The starting design is a nanobody that sits on a mostly helical face of its target, a barstar family protein from Bacillota.

Target sequence: MNRYVLNGTAFTSREAAYSYMQQIFRWPDYVSHNLDALWDMLQDLHGVEIEINEARAIPEQLGDYGLRLLDVFGDLQREEGYSVHIYW

Starting nanobody: QVQLQESGGGLVQAGGSLRLSCAASGFTVSDYTMGWYRQAPGKEREFVAAIFRDGFPLYADSVKGRFTISRDNAKNTVYLQMNSLKPEDTAVYYCAALRVLGGRIYQYWGQGTQVTVSS

This is the structural model for those sequences.
Amino acid sequence: MNRYVLNGTAFTSREAAYSYMQQIFRWPDYVSHNLDALWDMLQDLHGVEIEINEARAIPEQLGDYGLRLLDVFGDLQREEGYSVHIYW
Amino acid sequence: QVQLQESGGGLVQAGGSLRLSCAASGFTVSDYTMGWYRQAPGKEREFVAAIFRDGFPLYADSVKGRFTISRDNAKNTVYLQMNSLKPEDTAVYYCAALRVLGGRIYQYWGQGTQVTVSS
Repeated sequence: MNRYVLNGTAFTSREAAYSYMQQIFRWPDYVSHNLDALWDMLQDLHGVEIEINEARAIPEQLGDYGLRLLDVFGDLQREEGYSVHIYW
Repeated sequence: QVQLQESGGGLVQAGGSLRLSCAASGFTVSDYTMGWYRQAPGKEREFVAAIFRDGFPLYADSVKGRFTISRDNAKNTVYLQMNSLKPEDTAVYYCAALRVLGGRIYQYWGQGTQVTVSS
């Protein structure tokens, strides 16, 4: 079972956020930097646990886009086989 | 049919308080990130506060310690308690519901309620 840990303080810009996630999840560098592509890539994971620490930093640094990013992870939390923990 | 109805705006003196309400229909508020935004004349709409689906509140720096967002799931209603109001808080306040589902953004807005803070 794979476990991934993200720190919200690394989400300093939209480009930094996607580069960070690409590094953590080991995604190809050609994946589009948008919510739809993010959702598709997260759906390709199976039996995973995701922990997001200091999550308040995400909307603090990215504004409304940060709220949208967090909601993608919140939505994934409802999928079977996923365990998502958001710590503020 | 999704609807957000704000209420509770009005005229108040600086240092005073107001409580805004946002009654939702057509969806369950706990399934969405619920938020408050405001727009002053000649300015862009700005974030004020949000309550994430797990109940965690988030605030803009300009309102921290003065405003409190809360949610009553039984009434399907979100509130914004505004204390220690300042003239710069004068704006139209909008309730918003946000959900990203399958990568698609679903965002709904109320009609807004005017808050005017006099010195």

Every structure here, like every gain, loss or unchanged result, comes from computation rather than measurement. Residues are numbered sequentially along each chain, without an antibody numbering scheme.

The nanobody's CDR2 loop gathers F52, D54, F56 and L58 around target W88, while R53 pairs with target D71. CDR3 lays L98, V100 and I105 against the target helix carrying L67, R68, D71 and V72. In CDR1, D31 forms a salt bridge with target R78, and framework Y37 hydrogen-bonds to target D64.

Problem: What does T33→I in the binder's CDR1 do?

Solution: It is predicted to stabilize the complex greatly. Threonine only grazes target D71, whereas isoleucine packs against it. Both side chains branch near the backbone, but isoleucine reaches further and probably fills the space better. This becomes the best design so far, and I33 carries forward.

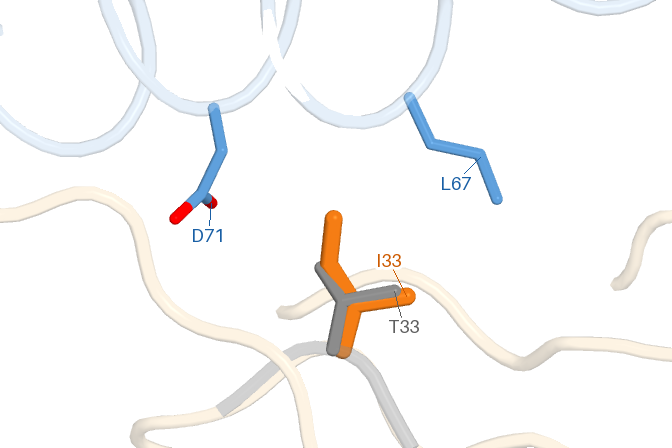
T33→I beside target L67 and D71, with the old side chain in gray, the new one in orange and target residues in blue. Throughout, dashed lines are the polar contacts of just the one model drawn; the description keeps to bonds found in a majority of the models.

Problem: How does R53→Y in CDR2 compare with that design?

Solution: Strong destabilization is predicted, so R53 stays. Arginine forms a salt bridge with target D71, although it also lies near the positive target R78. Tyrosine hydrogen-bonds to D71 and rests against it, but has no charge. The charge pair appears to be worth more than these replacement contacts.

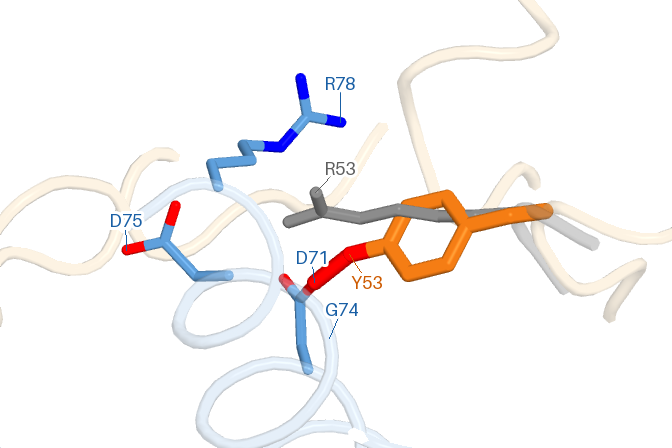
R53→Y with target D71, G74, D75 and R78.

Problem: What happens with V100→D in CDR3?

Solution: This substitution is predicted to destabilize the complex severely and is dropped. Valine nestles against target R68, D71 and V72, and its backbone hydrogen-bonds to D71. The variant has no reliable pose, so its contacts are unknown, but a carboxylate beside D71 would plausibly be repelled.

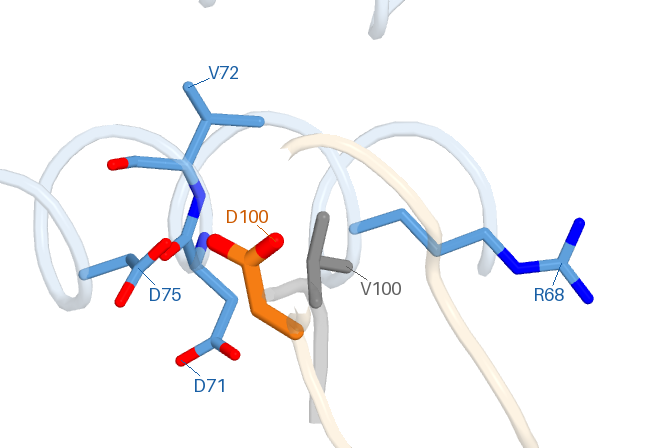
V100→D laid onto the earlier design's pose, near target R68, D71, V72 and D75.

Problem: Back in CDR2, what comes of D54→T?

Solution: The complex is predicted to be much less stable, and D54 is kept. Aspartate accepts a hydrogen bond from target W88. With threonine, the binder cannot be placed with confidence. A branched, neutral side chain may be unable to meet the indole NH as the carboxylate does.

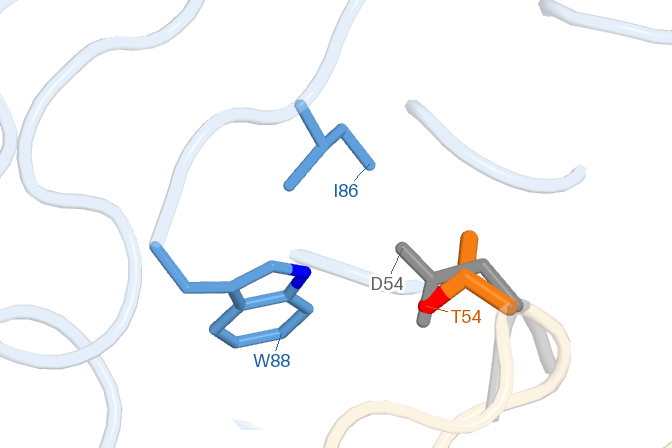
D54→T superimposed on the earlier design's pose, with target I86 and W88.

Problem: How does the design respond to L98→R in CDR3?

Solution: The prediction is a large destabilization, so leucine remains. It lies against target L67 and R68, while the arginine variant finds no dependable pose. A positive charge probably fits poorly between a hydrophobic side chain and another arginine.

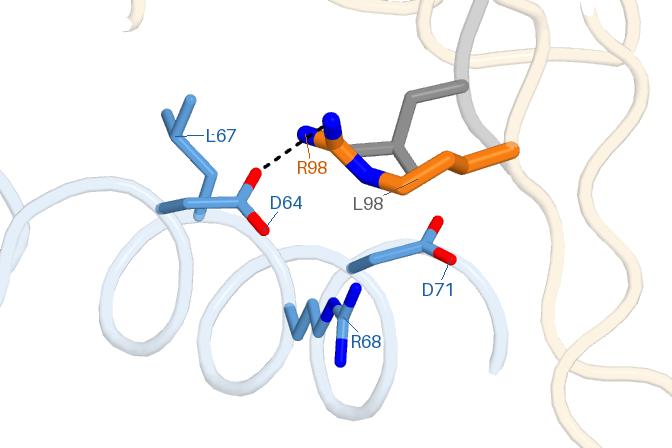
L98→R among target D64, L67, R68 and D71.

Problem: And L98→F at the same position?

Solution: Predicted stability is essentially unchanged. Phenylalanine touches target L67 and R68 just as leucine does, suggesting that this spot accepts hydrophobic side chains of different shapes. The best design so far keeps L98.

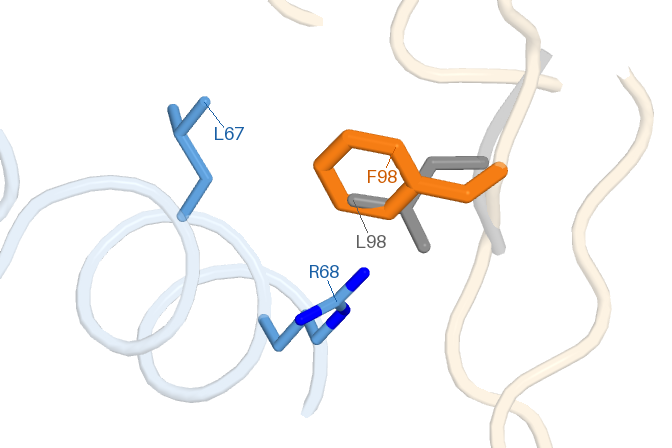
L98→F next to target L67 and R68.

Problem: What is the effect of R53→A in CDR2?

Solution: It is predicted to destabilize the complex sharply and is set aside. The salt bridge to target D71 disappears, alanine makes no lasting contact, and the binder adopts a different pose. Together with the tyrosine result, this suggests that the charge pair helps anchor the loop.

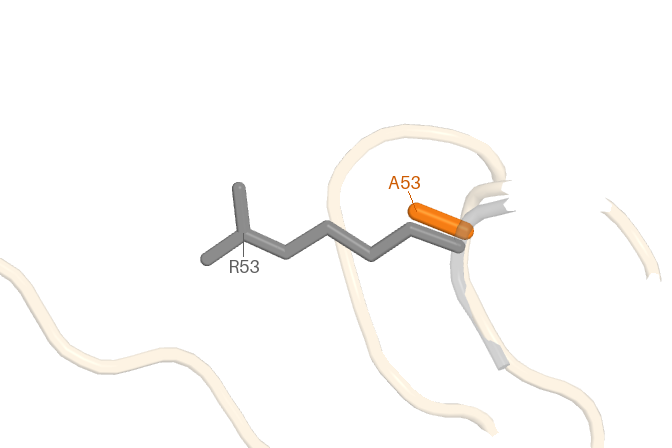
R53→A with the old binder laid onto the new pose, where no target residue is close enough to be drawn.

Problem: Where does F56→L in CDR2 leave the design?

Solution: Predicted stability falls steeply, and F56 stays. Phenylalanine packs against target W88, but the leucine variant yields no trustworthy pose. Leucine is hydrophobic too, so the flat ring's shape or reach may be what counts.

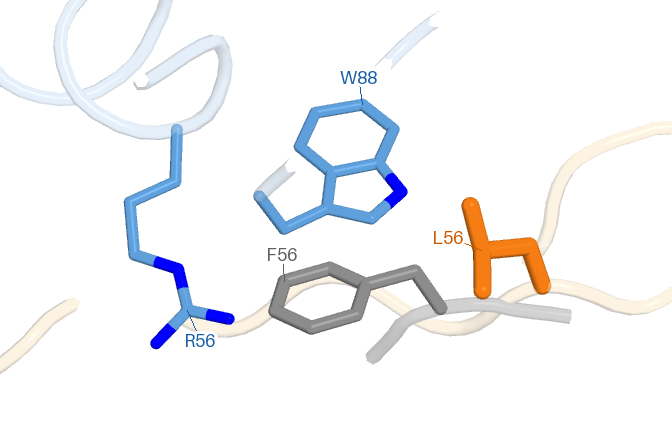
F56→L beside target R56 and W88.

Problem: What about F56→M?

Solution: This step is also predicted to destabilize the complex greatly and is discarded. The arrangement with phenylalanine on target W88 gives way to an uncertain pose. Methionine is long and flexible, but apparently cannot stand in for an aromatic face.

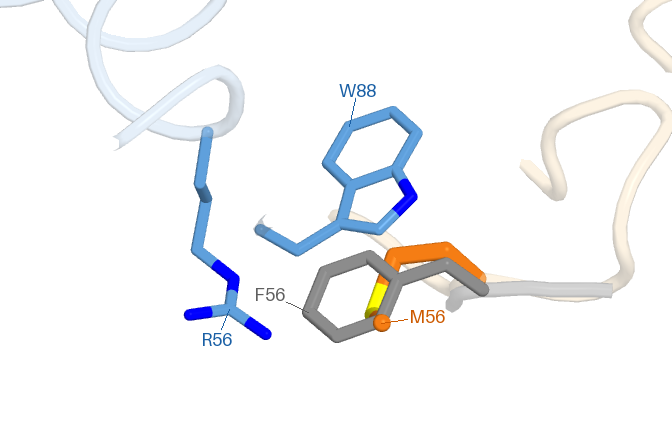
F56→M with target R56 and W88.

Problem: How does F52→T, also in CDR2, fare?

Solution: It is predicted to destabilize the complex, so F52 is retained. Phenylalanine spans target L70, I86 and W88, whereas threonine reaches only W88. Elsewhere, binder F47 gains packing with target G63 and L67, binder A50 meets L67, and binder R53 is no longer close to target R78. However, binder D54 loses its hydrogen bond to W88, and binder V100 loses contact with target R68. The losses seem to outweigh the gains.

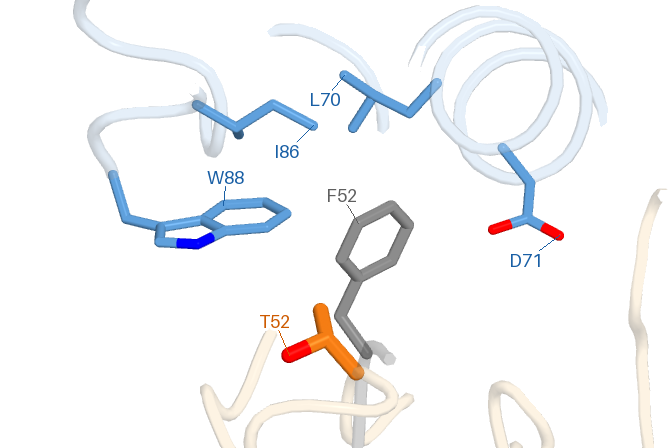
F52→T among target L70, D71, I86 and W88.

Problem: What does Q107→D in CDR3 change?

Solution: The predicted effect is about neutral, and Q107 stays. In the best design so far, glutamine only brushes target R68. Aspartate forms a salt bridge with it, but binder L98 loses its packing against target L67. These may offset each other, so a new salt bridge need not bring a net gain.

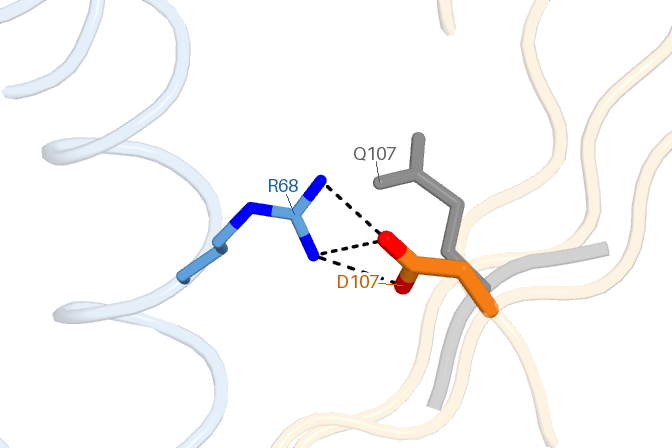
Q107→D beside target R68.

Problem: Returning to binder position 100, what does V100→T do?

Solution: A less stable complex is predicted, and valine is kept. Threonine preserves the backbone hydrogen bond to target D71, adds a side-chain one, and still touches target D71 and V72. Yet it loses valine's packing with target R68, and binder L98 parts from target L67. As with aspartate, polarity seems unwelcome here, even in a side chain of valine's shape.

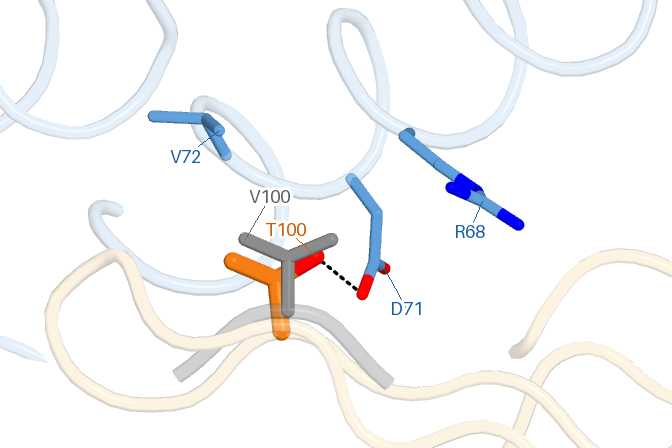
V100→T with target R68, D71 and V72.

Problem: What follows from F56→A in CDR2?

Solution: The substitution is predicted to be strongly destabilizing and is not kept. Alanine removes the ring that lies against target W88, and no convincing pose emerges. All three replacements tried here lack an aromatic ring, which points to its importance.

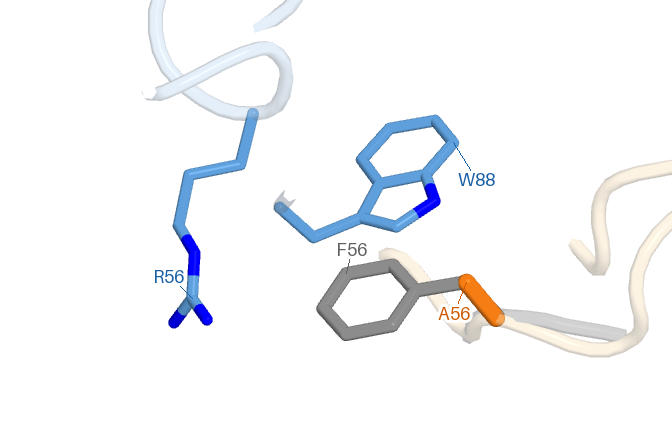
F56→A laid onto the earlier design's pose, near target R56 and W88.

Problem: How does R104→K in CDR3 turn out?

Solution: It is predicted to stabilize the complex. Arginine makes only glancing contact with target D36, while lysine forms a salt bridge with it. The charge is the same, so lysine's compact tip probably suits the geometry better. K104 joins I33 in the best design so far.

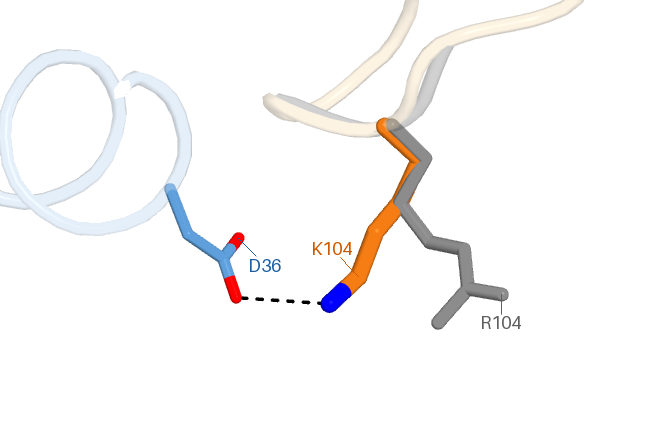
R104→K next to target D36.

Problem: What happens with G102→K in the same loop?

Solution: The complex is predicted to become more stable. Glycine's backbone hydrogen bond to target D75 survives, and lysine adds packing against target W39. Its long chain likely covers tryptophan surface that glycine cannot reach. K102 carries forward.

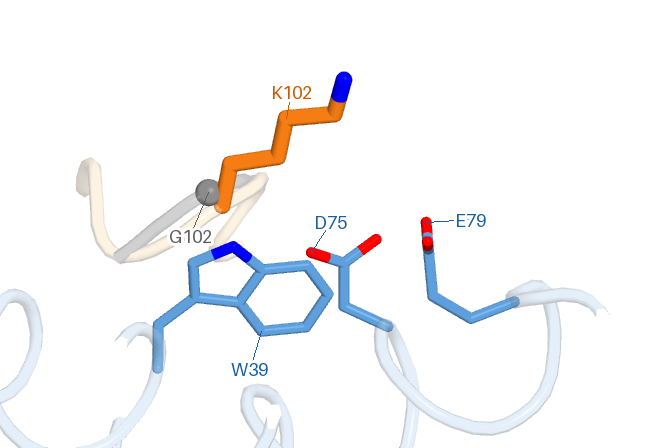
G102→K with target W39, D75 and E79.

Problem: From there, what does K102→Y do?

Solution: It is predicted to destabilize the complex heavily, so K102 stays. Tyrosine keeps both the packing with target W39 and the backbone bond to target D75, so the local contacts do not explain the result. Further away, binder K64 gains a salt bridge to target E60, while binder D31 loses its bridge to target R78. That loss may contribute, but the cause is unclear.

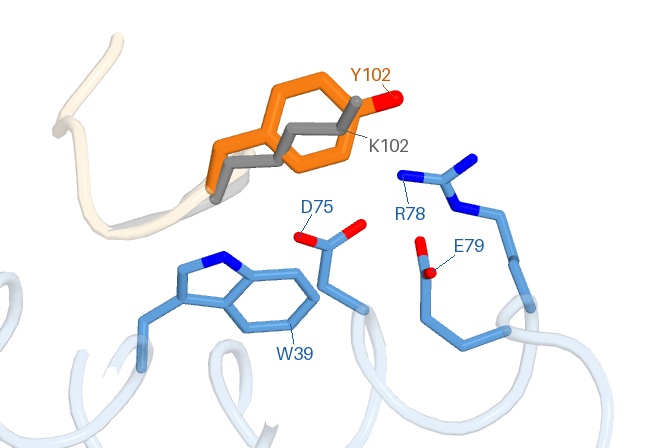
K102→Y among target W39, D75, R78 and E79.

The best design overall carries T33→I + G102→K + R104→K. It has a confidently modelled interface and is predicted to form a far more stable complex than the starting design.

Final nanobody: QVQLQESGGGLVQAGGSLRLSCAASGFTVSDYIMGWYRQAPGKEREFVAAIFRDGFPLYADSVKGRFTISRDNAKNTVYLQMNSLKPEDTAVYYCAALRVLKGKIYQYWGQGTQVTVSS

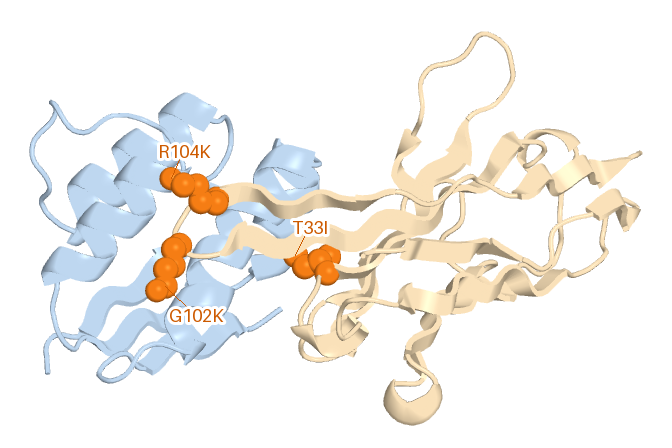
The whole final complex, with the target in pale blue, the binder in pale orange and the side chains that differ from the start as orange spheres.

Against this target, the predictions favor nonpolar packing along the helix from L67 to V72. On the binder, that means isoleucine at 33, leucine or phenylalanine at 98, and valine at 100. Around target W88, they favor phenylalanines at binder positions 52 and 56, with aspartate at 54 to accept a hydrogen bond.

They also favor specifically placed basic side chains: binder R53 paired with target D71, binder K104 paired with target D36, and binder K102 lying against target W39. Binder D31, Y37, L58 and I105 make further contacts, though no step tests their preferences.

The changes to avoid, on these predictions, are removing the ring at binder position 52 or 56, neutralizing 53, putting threonine at 54, making 100 polar, and placing arginine at 98 or tyrosine at 102. An extra hydrogen bond or salt bridge brings no predicted benefit here when existing packing is lost along with it.